# Designing a minibinder against a Zn/Mn solute-binding protein

The target is the solute-binding protein of a Zn/Mn-family metal ABC transporter from Secundilactobacillus, or possibly one domain of it.

Target sequence: MVLTGCTNTKSTTRSAATHKIHVVTSLDFYGETAKAVLGDKGTVKSIINSPSMDPHEYEATTKTAKIVSDADVIIYNGLGYDTWMTRIATDTTHTTKINVGQTVMGKPVDANQHIWYNLKTMPKLANYLVKKICKTSASK

Starting minibinder, 83 residues: GPVRLPPLIPRPMRTGRYPIPPSEIKEAIEENEEVIEEAKEEGELPEYFEEIDRFLEELEREFSARHPEVREAFRRLRRRLRQ

The site includes the target's Asn112 to Lys120, which faces binder helices 2 and 3, and a patch around the target's Phe29 and Pro51, which meets a binder loop. All structures and binding outcomes here are predictions, with no affinity measurements behind them. Each trial applies swaps to the best binder so far, the parent sequence, which is replaced only when predicted binding improves.

## The binder's helices 2 and 3

Trial 1 swaps arginine 4 to glutamine, alanine 28 to asparagine and glutamate 38 to proline. Arg4 has no steady contact, Ala28 grazes the target's Tyr117, and Glu38 forms a salt bridge with the target's Lys120. Once these are introduced, the predicted interaction weakens. Asn28 hydrogen-bonds to the target's His114 backbone, but the salt bridge disappears, and proline may disturb the helix.

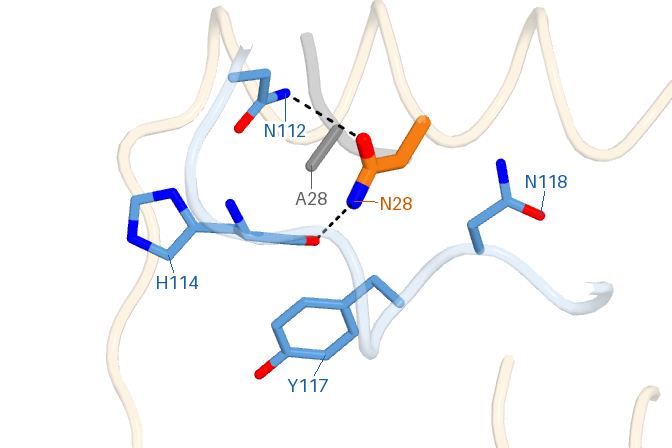
Alanine 28 to asparagine near the target's His114 and Tyr117, with the old side chain gray, the new orange and target residues blue. The close-ups each come from a single predicted structure, whose polar contacts are dashed; the text goes by what most predictions agree on, which may be fewer bonds.

Trial 2 swaps proline 6 to glutamate and isoleucine 52 to valine, residues resting on the target's Ala36 and Leu119, respectively. With both applied, predicted binding is enhanced, and this becomes the parent sequence. Val52 keeps its contact, binder Pro7 takes over at Ala36, and binder Glu31 hydrogen-bonds to the target's Asn118. These rearrangements may explain the gain.

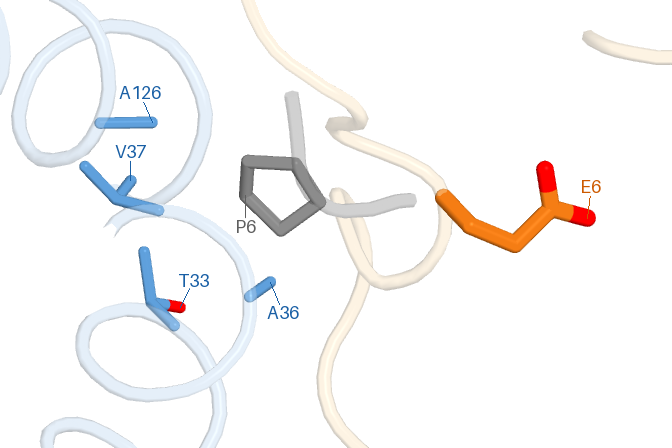
Proline 6 to glutamate, with the target's Thr33 and Ala36.

Trial 3 swaps asparagine 32 to glutamine and phenylalanine 55 to tyrosine. Both touch the target's Leu119, and Asn32 hydrogen-bonds to the backbone there and at Tyr117. The pair greatly weakens computed binding. Tyr55 still packs, but Gln32 loses the Tyr117 bond, perhaps because its amide sits one carbon too far out.

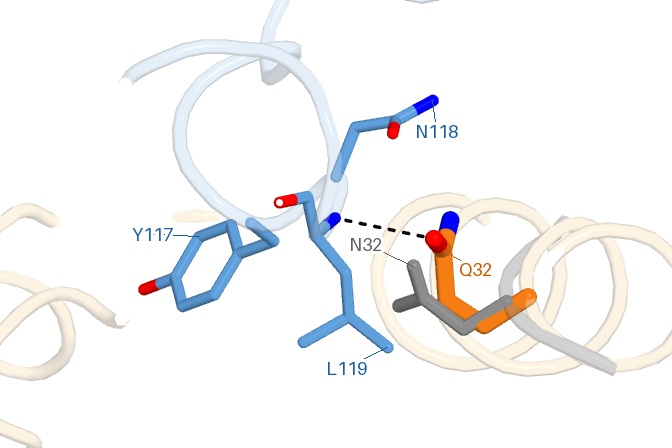
Asparagine 32 to glutamine, with the target's Tyr117 to Leu119.

## The binder's loop and its helical neighbors

Trial 4 swaps tyrosine 18 to proline, asparagine 32 to aspartate, valine 35 to alanine and phenylalanine 63 to leucine. Tyr18 lies against the target's Leu27, Phe29, Ile48 and Pro55 and hydrogen-bonds to its Asp28; the others cover its Tyr117 to Lys120. Once these are made, the modelled interaction weakens sharply. No reliable pose emerges, so blame cannot be assigned, although aspartate lacks asparagine's side-chain hydrogen-bond donor.

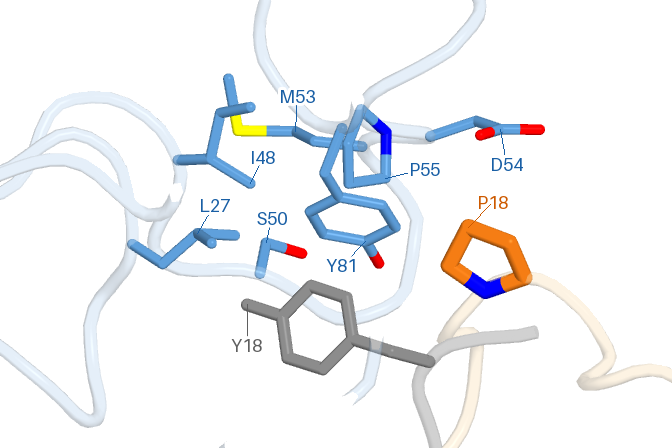
Tyrosine 18 to proline, laid onto the earlier pose, with the target's Leu27, Ile48 and Pro55.

Trial 5 swaps isoleucine 9 to lysine and proline 46 to alanine. Ile9 brushes the target's Leu119, while Pro46 has no lasting contact. With these applied, predicted binding is much reduced. Neither newcomer engages, and the binder shifts, losing contacts with the target's Ala36, Pro51 and Pro123. The swapped residues' own contacts do not explain this.

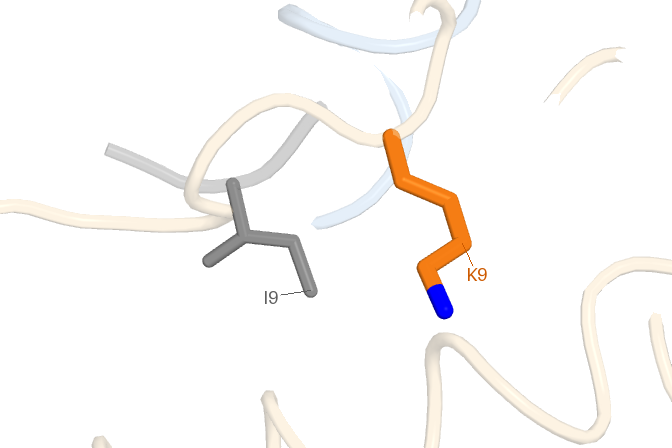
Isoleucine 9 to lysine, with the old binder laid onto the new pose.

Trial 6 swaps tyrosine 18 to serine and phenylalanine 63 to leucine, replacing rings that touch the target's Phe29 patch and Tyr117, respectively. These swaps weaken predicted binding. Leu63 still reaches Tyr117, but Ser18 holds nothing and the pose moves, plausibly because nothing replaces the tyrosine's grip.

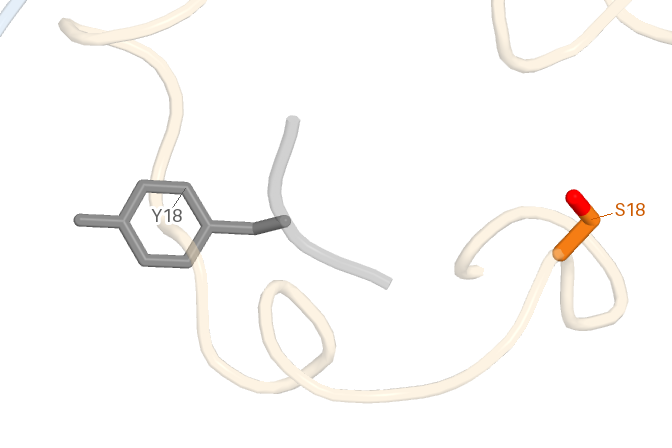
Tyrosine 18 to serine, with the old binder laid onto the new pose.

Trial 7 swaps isoleucine 9 to lysine, isoleucine 20 to valine and glutamate 24 to aspartate. Ile9 skims the target's Leu119, Ile20 touches its His114 and Tyr117, and Glu24 hydrogen-bonds to that histidine. Once these are introduced, the computed interaction weakens. Val20 loses Tyr117 and Asp24 loses the histidine bond, suggesting insufficient reach.

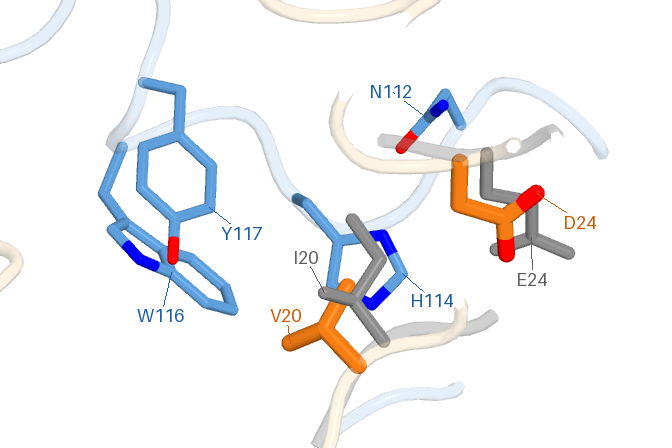
Glutamate 24 to aspartate and isoleucine 20 to valine, with the target's His114 and Tyr117.

## The binder's amino terminus and helical face

Trial 8 swaps arginine 4 to lysine, leucine 8 to glutamate and asparagine 32 to glutamine. Arg4 is unengaged, Leu8 leans on the target's Pro123, and Asn32 bonds to the target's backbone. With these applied, predicted binding falls steeply. The pose is uncertain; a charge facing proline and the longer amide are both plausible causes.

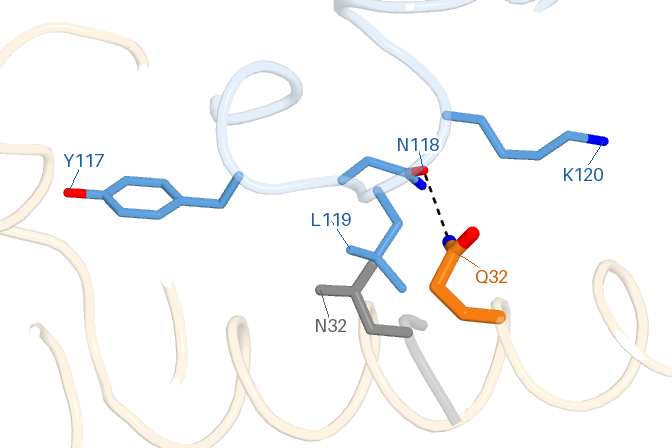
Asparagine 32 to glutamine, with the target's Tyr117 to Lys120.

Trial 9 swaps proline 2 to arginine, glutamate 38 to isoleucine and phenylalanine 63 to leucine. The originals respectively graze the target's Leu3, pair with its Lys120 and touch its Tyr117. This combination weakens modelled binding. Arg2 finds no partner and Leu63 keeps its contact, while uncharged Ile38 cannot form the salt bridge, a likely cost.

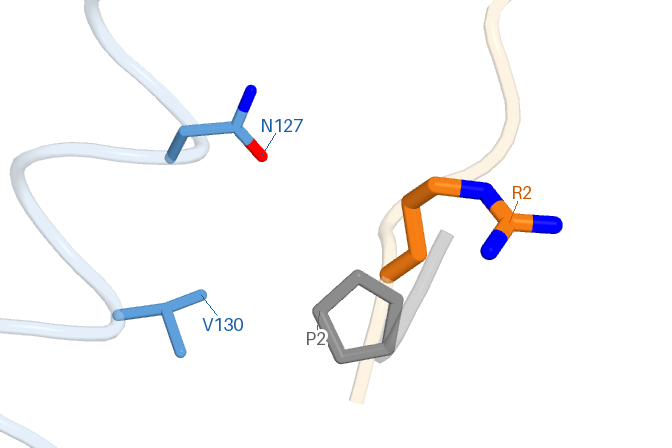
Proline 2 to arginine, with the target's Asn127 and Val130.

Trial 10 swaps valine 35 to alanine, glutamate 47 to proline, valine 52 back to isoleucine and phenylalanine 63 to leucine. Both valines touch the target's Leu119, Phe63 touches its Tyr117, and Glu47 has no steady partner. Once these are made, the predicted interaction weakens greatly. No dependable pose remains, possibly reflecting thinner packing or a proline within helix 3.

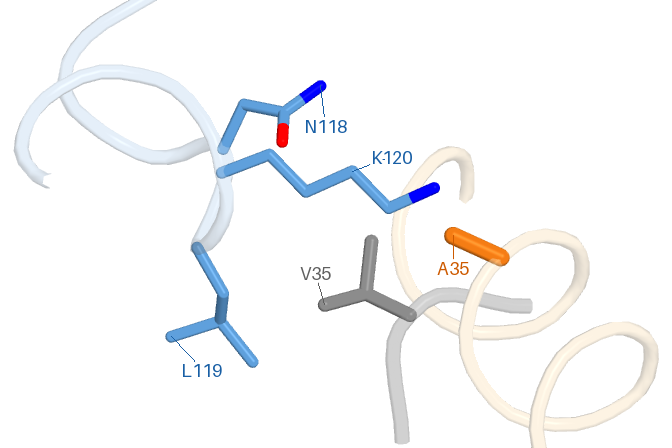
Valine 35 to alanine, with the target's Asn118 to Lys120.

Trial 11 swaps valine 3 to isoleucine and asparagine 32 to histidine. Val3 touches the target's Thr4, and Asn32 holds the backbone of its Tyr117 and Leu119. With both applied, computed binding is greatly reduced. The binder cannot be placed confidently, and the bulky ring at 32 seems likelier to be responsible than the conservative swap at 3.

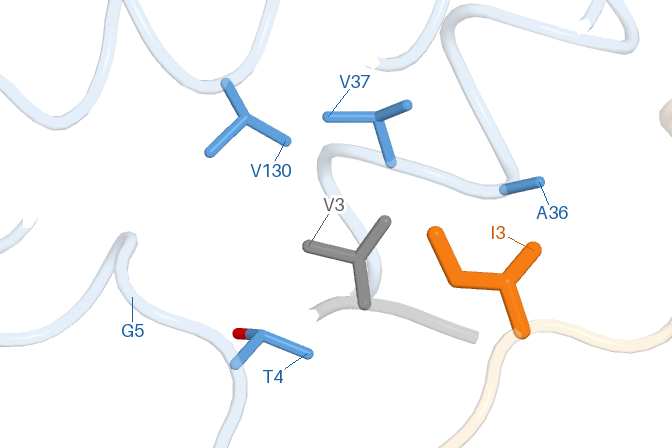
Valine 3 to isoleucine, laid onto the earlier pose, with the target's Thr4 and Ala36.

## Around the binder's helix 1

Trial 12 swaps proline 7 to leucine, glycine 16 to arginine and tyrosine 18 to glutamate. Pro7 touches the target's Ala36, Gly16 barely meets its Tyr117, and Tyr18 occupies its Phe29 patch. The trio strengthens predicted binding, giving a new parent sequence. Arg16 hydrogen-bonds to the target's Tyr81 and its Ser50 and Met53 backbones, and lies against its Pro51 and Trp116. Glu18 also bonds to Tyr81, though it approaches the target's like-charged Asp54. Tyrosine thus seems dispensable when other contacts compensate.

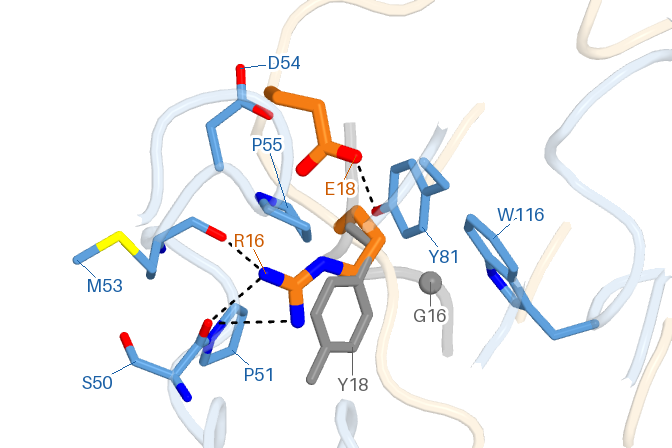
Tyrosine 18 to glutamate and glycine 16 to arginine, the old binder laid onto the new pose, with the target's Pro51, Asp54 and Tyr81.

Trial 13 swaps arginine 11 to lysine and isoleucine 20 to valine. Arg11 is unengaged, and Ile20 touches the target's His114. Once both are introduced, the modelled interaction weakens. Lys11 brushes the target's Glu32, Val20 keeps His114, and binder Arg16 loses its bond to the target's Tyr81. These small changes offer no clear explanation.

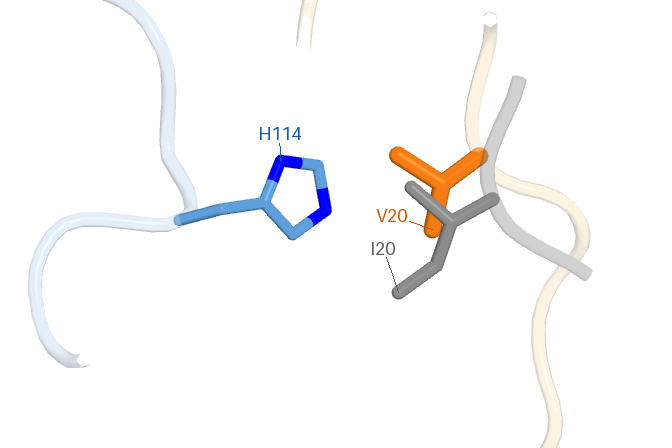
Isoleucine 20 to valine, with the target's His114.

Trial 14 swaps arginine 14 to asparagine, arginine 16 to glutamate and isoleucine 36 to threonine. Arg14 grazes the target's Tyr117, Arg16 bonds to its Ser50 and Met53 backbones, and Ile36 touches its Leu119. With these applied, predicted binding drops sharply. Glu16 makes no steady contact and Thr36 barely reaches Leu119. Losing arginine's hydrogen-bond donors probably matters, since glutamate cannot replace them.

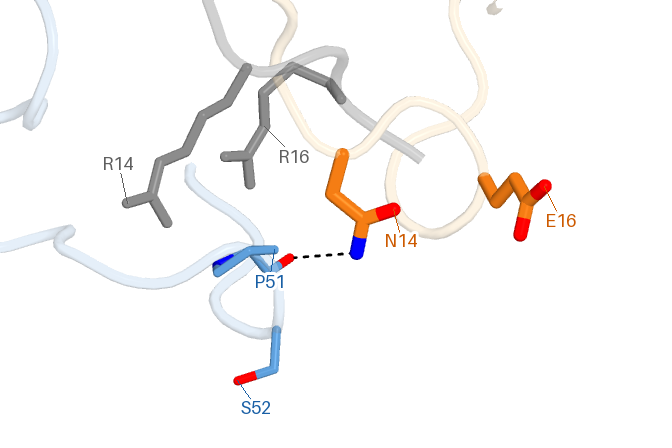
Arginine 16 to glutamate and arginine 14 to asparagine, the old binder laid onto the new pose, with the target's Pro51 and Ser52.

Trial 15 swaps isoleucine 9 to lysine, proline 12 to alanine, isoleucine 20 to valine and alanine 28 to isoleucine. Ile9 and Ala28 skim the target's Leu119 and Tyr117, respectively, Pro12 is unengaged, and Ile20 touches its His114. The set strengthens computed binding and becomes the parent sequence. Ala12 settles on the target's Asp28 and Phe29 and makes a backbone hydrogen bond to its Glu32, while Ile28 packs against Tyr117. These contacts are the likelier contributors, since Lys9 and Val20 also appear in weaker variants.

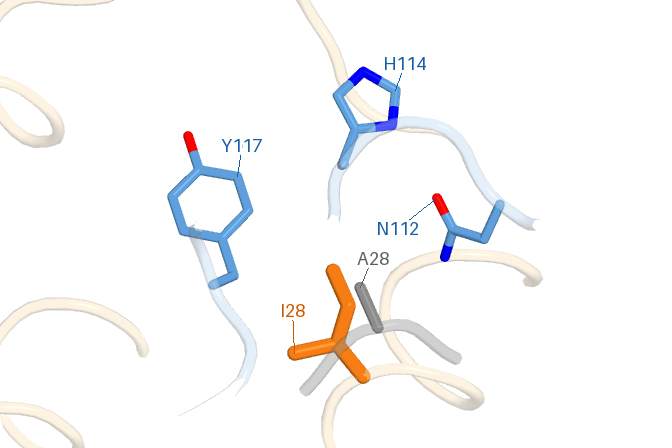
Alanine 28 to isoleucine, with the target's Asn112, His114 and Tyr117.

## The target's Tyr117 to Lys120

Trial 16 swaps leucine 5 to phenylalanine, valine 35 to glutamate, glutamate 38 to glutamine and phenylalanine 55 to arginine. Leu5 grazes the target's Met1, Val35 and Phe55 cover its Leu119, and Glu38 pairs with its Lys120. Once these are made, the predicted interaction weakens. The pose shifts, the salt bridge goes, and neither Glu35 nor Arg55 packs on Leu119, suggesting that charges suit this surface poorly.

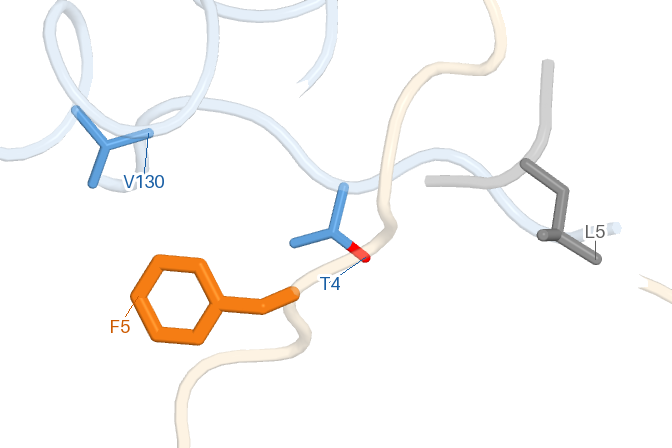
Leucine 5 to phenylalanine, the old binder laid onto the new pose, with the target's Thr4 and Val130.

Trial 17 swaps glutamate 27 to proline and asparagine 32 to serine. Glu27 brushes the target's Asn112, while Asn32 bridges its Tyr117 and Leu119 backbones. With both applied, modelled binding is much reduced. Ser32 makes neither hydrogen bond, presumably being too short, and Pro27 may strain helix 2.

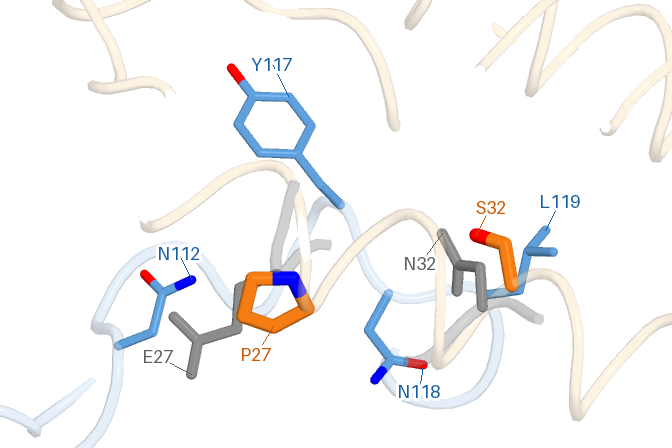
Asparagine 32 to serine and glutamate 27 to proline, with the target's Asn112 and Tyr117 to Leu119.

Trial 18 swaps methionine 13 to phenylalanine and asparagine 32 to methionine. Met13 touches the target's Trp116 and Tyr117, beside the backbone that Asn32 holds. The pair greatly weakens predicted binding. Phe13 retains only Trp116, and Met32 loses the hydrogen bonds, probably because it has no amide.

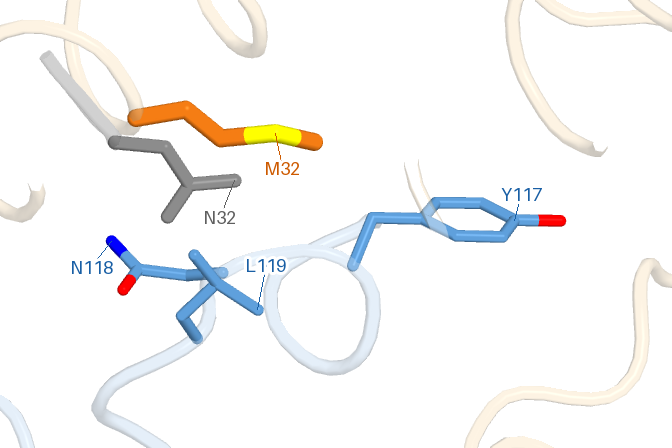
Asparagine 32 to methionine, with the target's Tyr117 to Leu119.

## What the target wants

The best design comes from trial 15 and also carries the swaps of trials 2 and 12. Its interface is modelled with confidence, and its predicted binding is far better than the starting design's.

Final sequence: GPVRLELLKPRAMRTRREPVPPSEIKEIIEENEEVIEEAKEEGELPEYFEEVDRFLEELEREFSARHPEVREAFRRLRRRLRQ

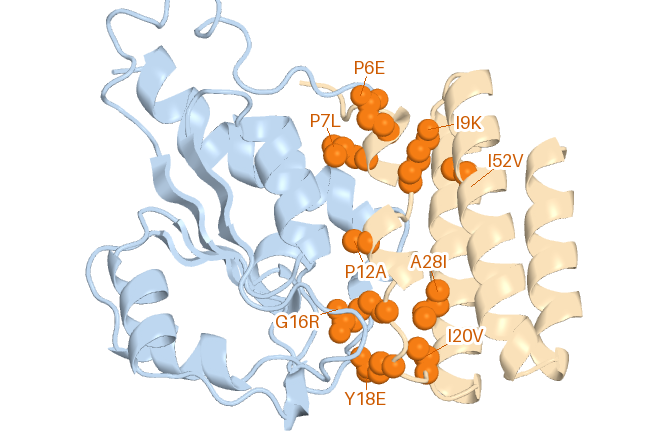
The final complex, target pale blue and binder pale orange, with side chains that differ from the start as orange spheres.

The predictions favor asparagine at binder position 32, whose amide fits the target's Tyr117 and Leu119 backbone. Every variant replacing it fares far worse, although each carries other swaps too. Around it, they favor nonpolar binder side chains: Met13, Ile28, Phe55, Leu59 and Phe63 on the target's Tyr117, and Val35, Ile36, Val52 and Phe55 on its Leu119.

At the edges, they favor binder Arg16 donating hydrogen bonds to the target's Ser50 and Met53 backbones, a small Ala12 beside its Phe29, and binder glutamates 24, 31 and 38 facing its His114, Lys107 and Lys120, respectively. They disfavor new prolines in helices 2 and 3, charges over the target's Leu119, an acid at binder position 16, and removing binder Tyr18 without compensating contacts.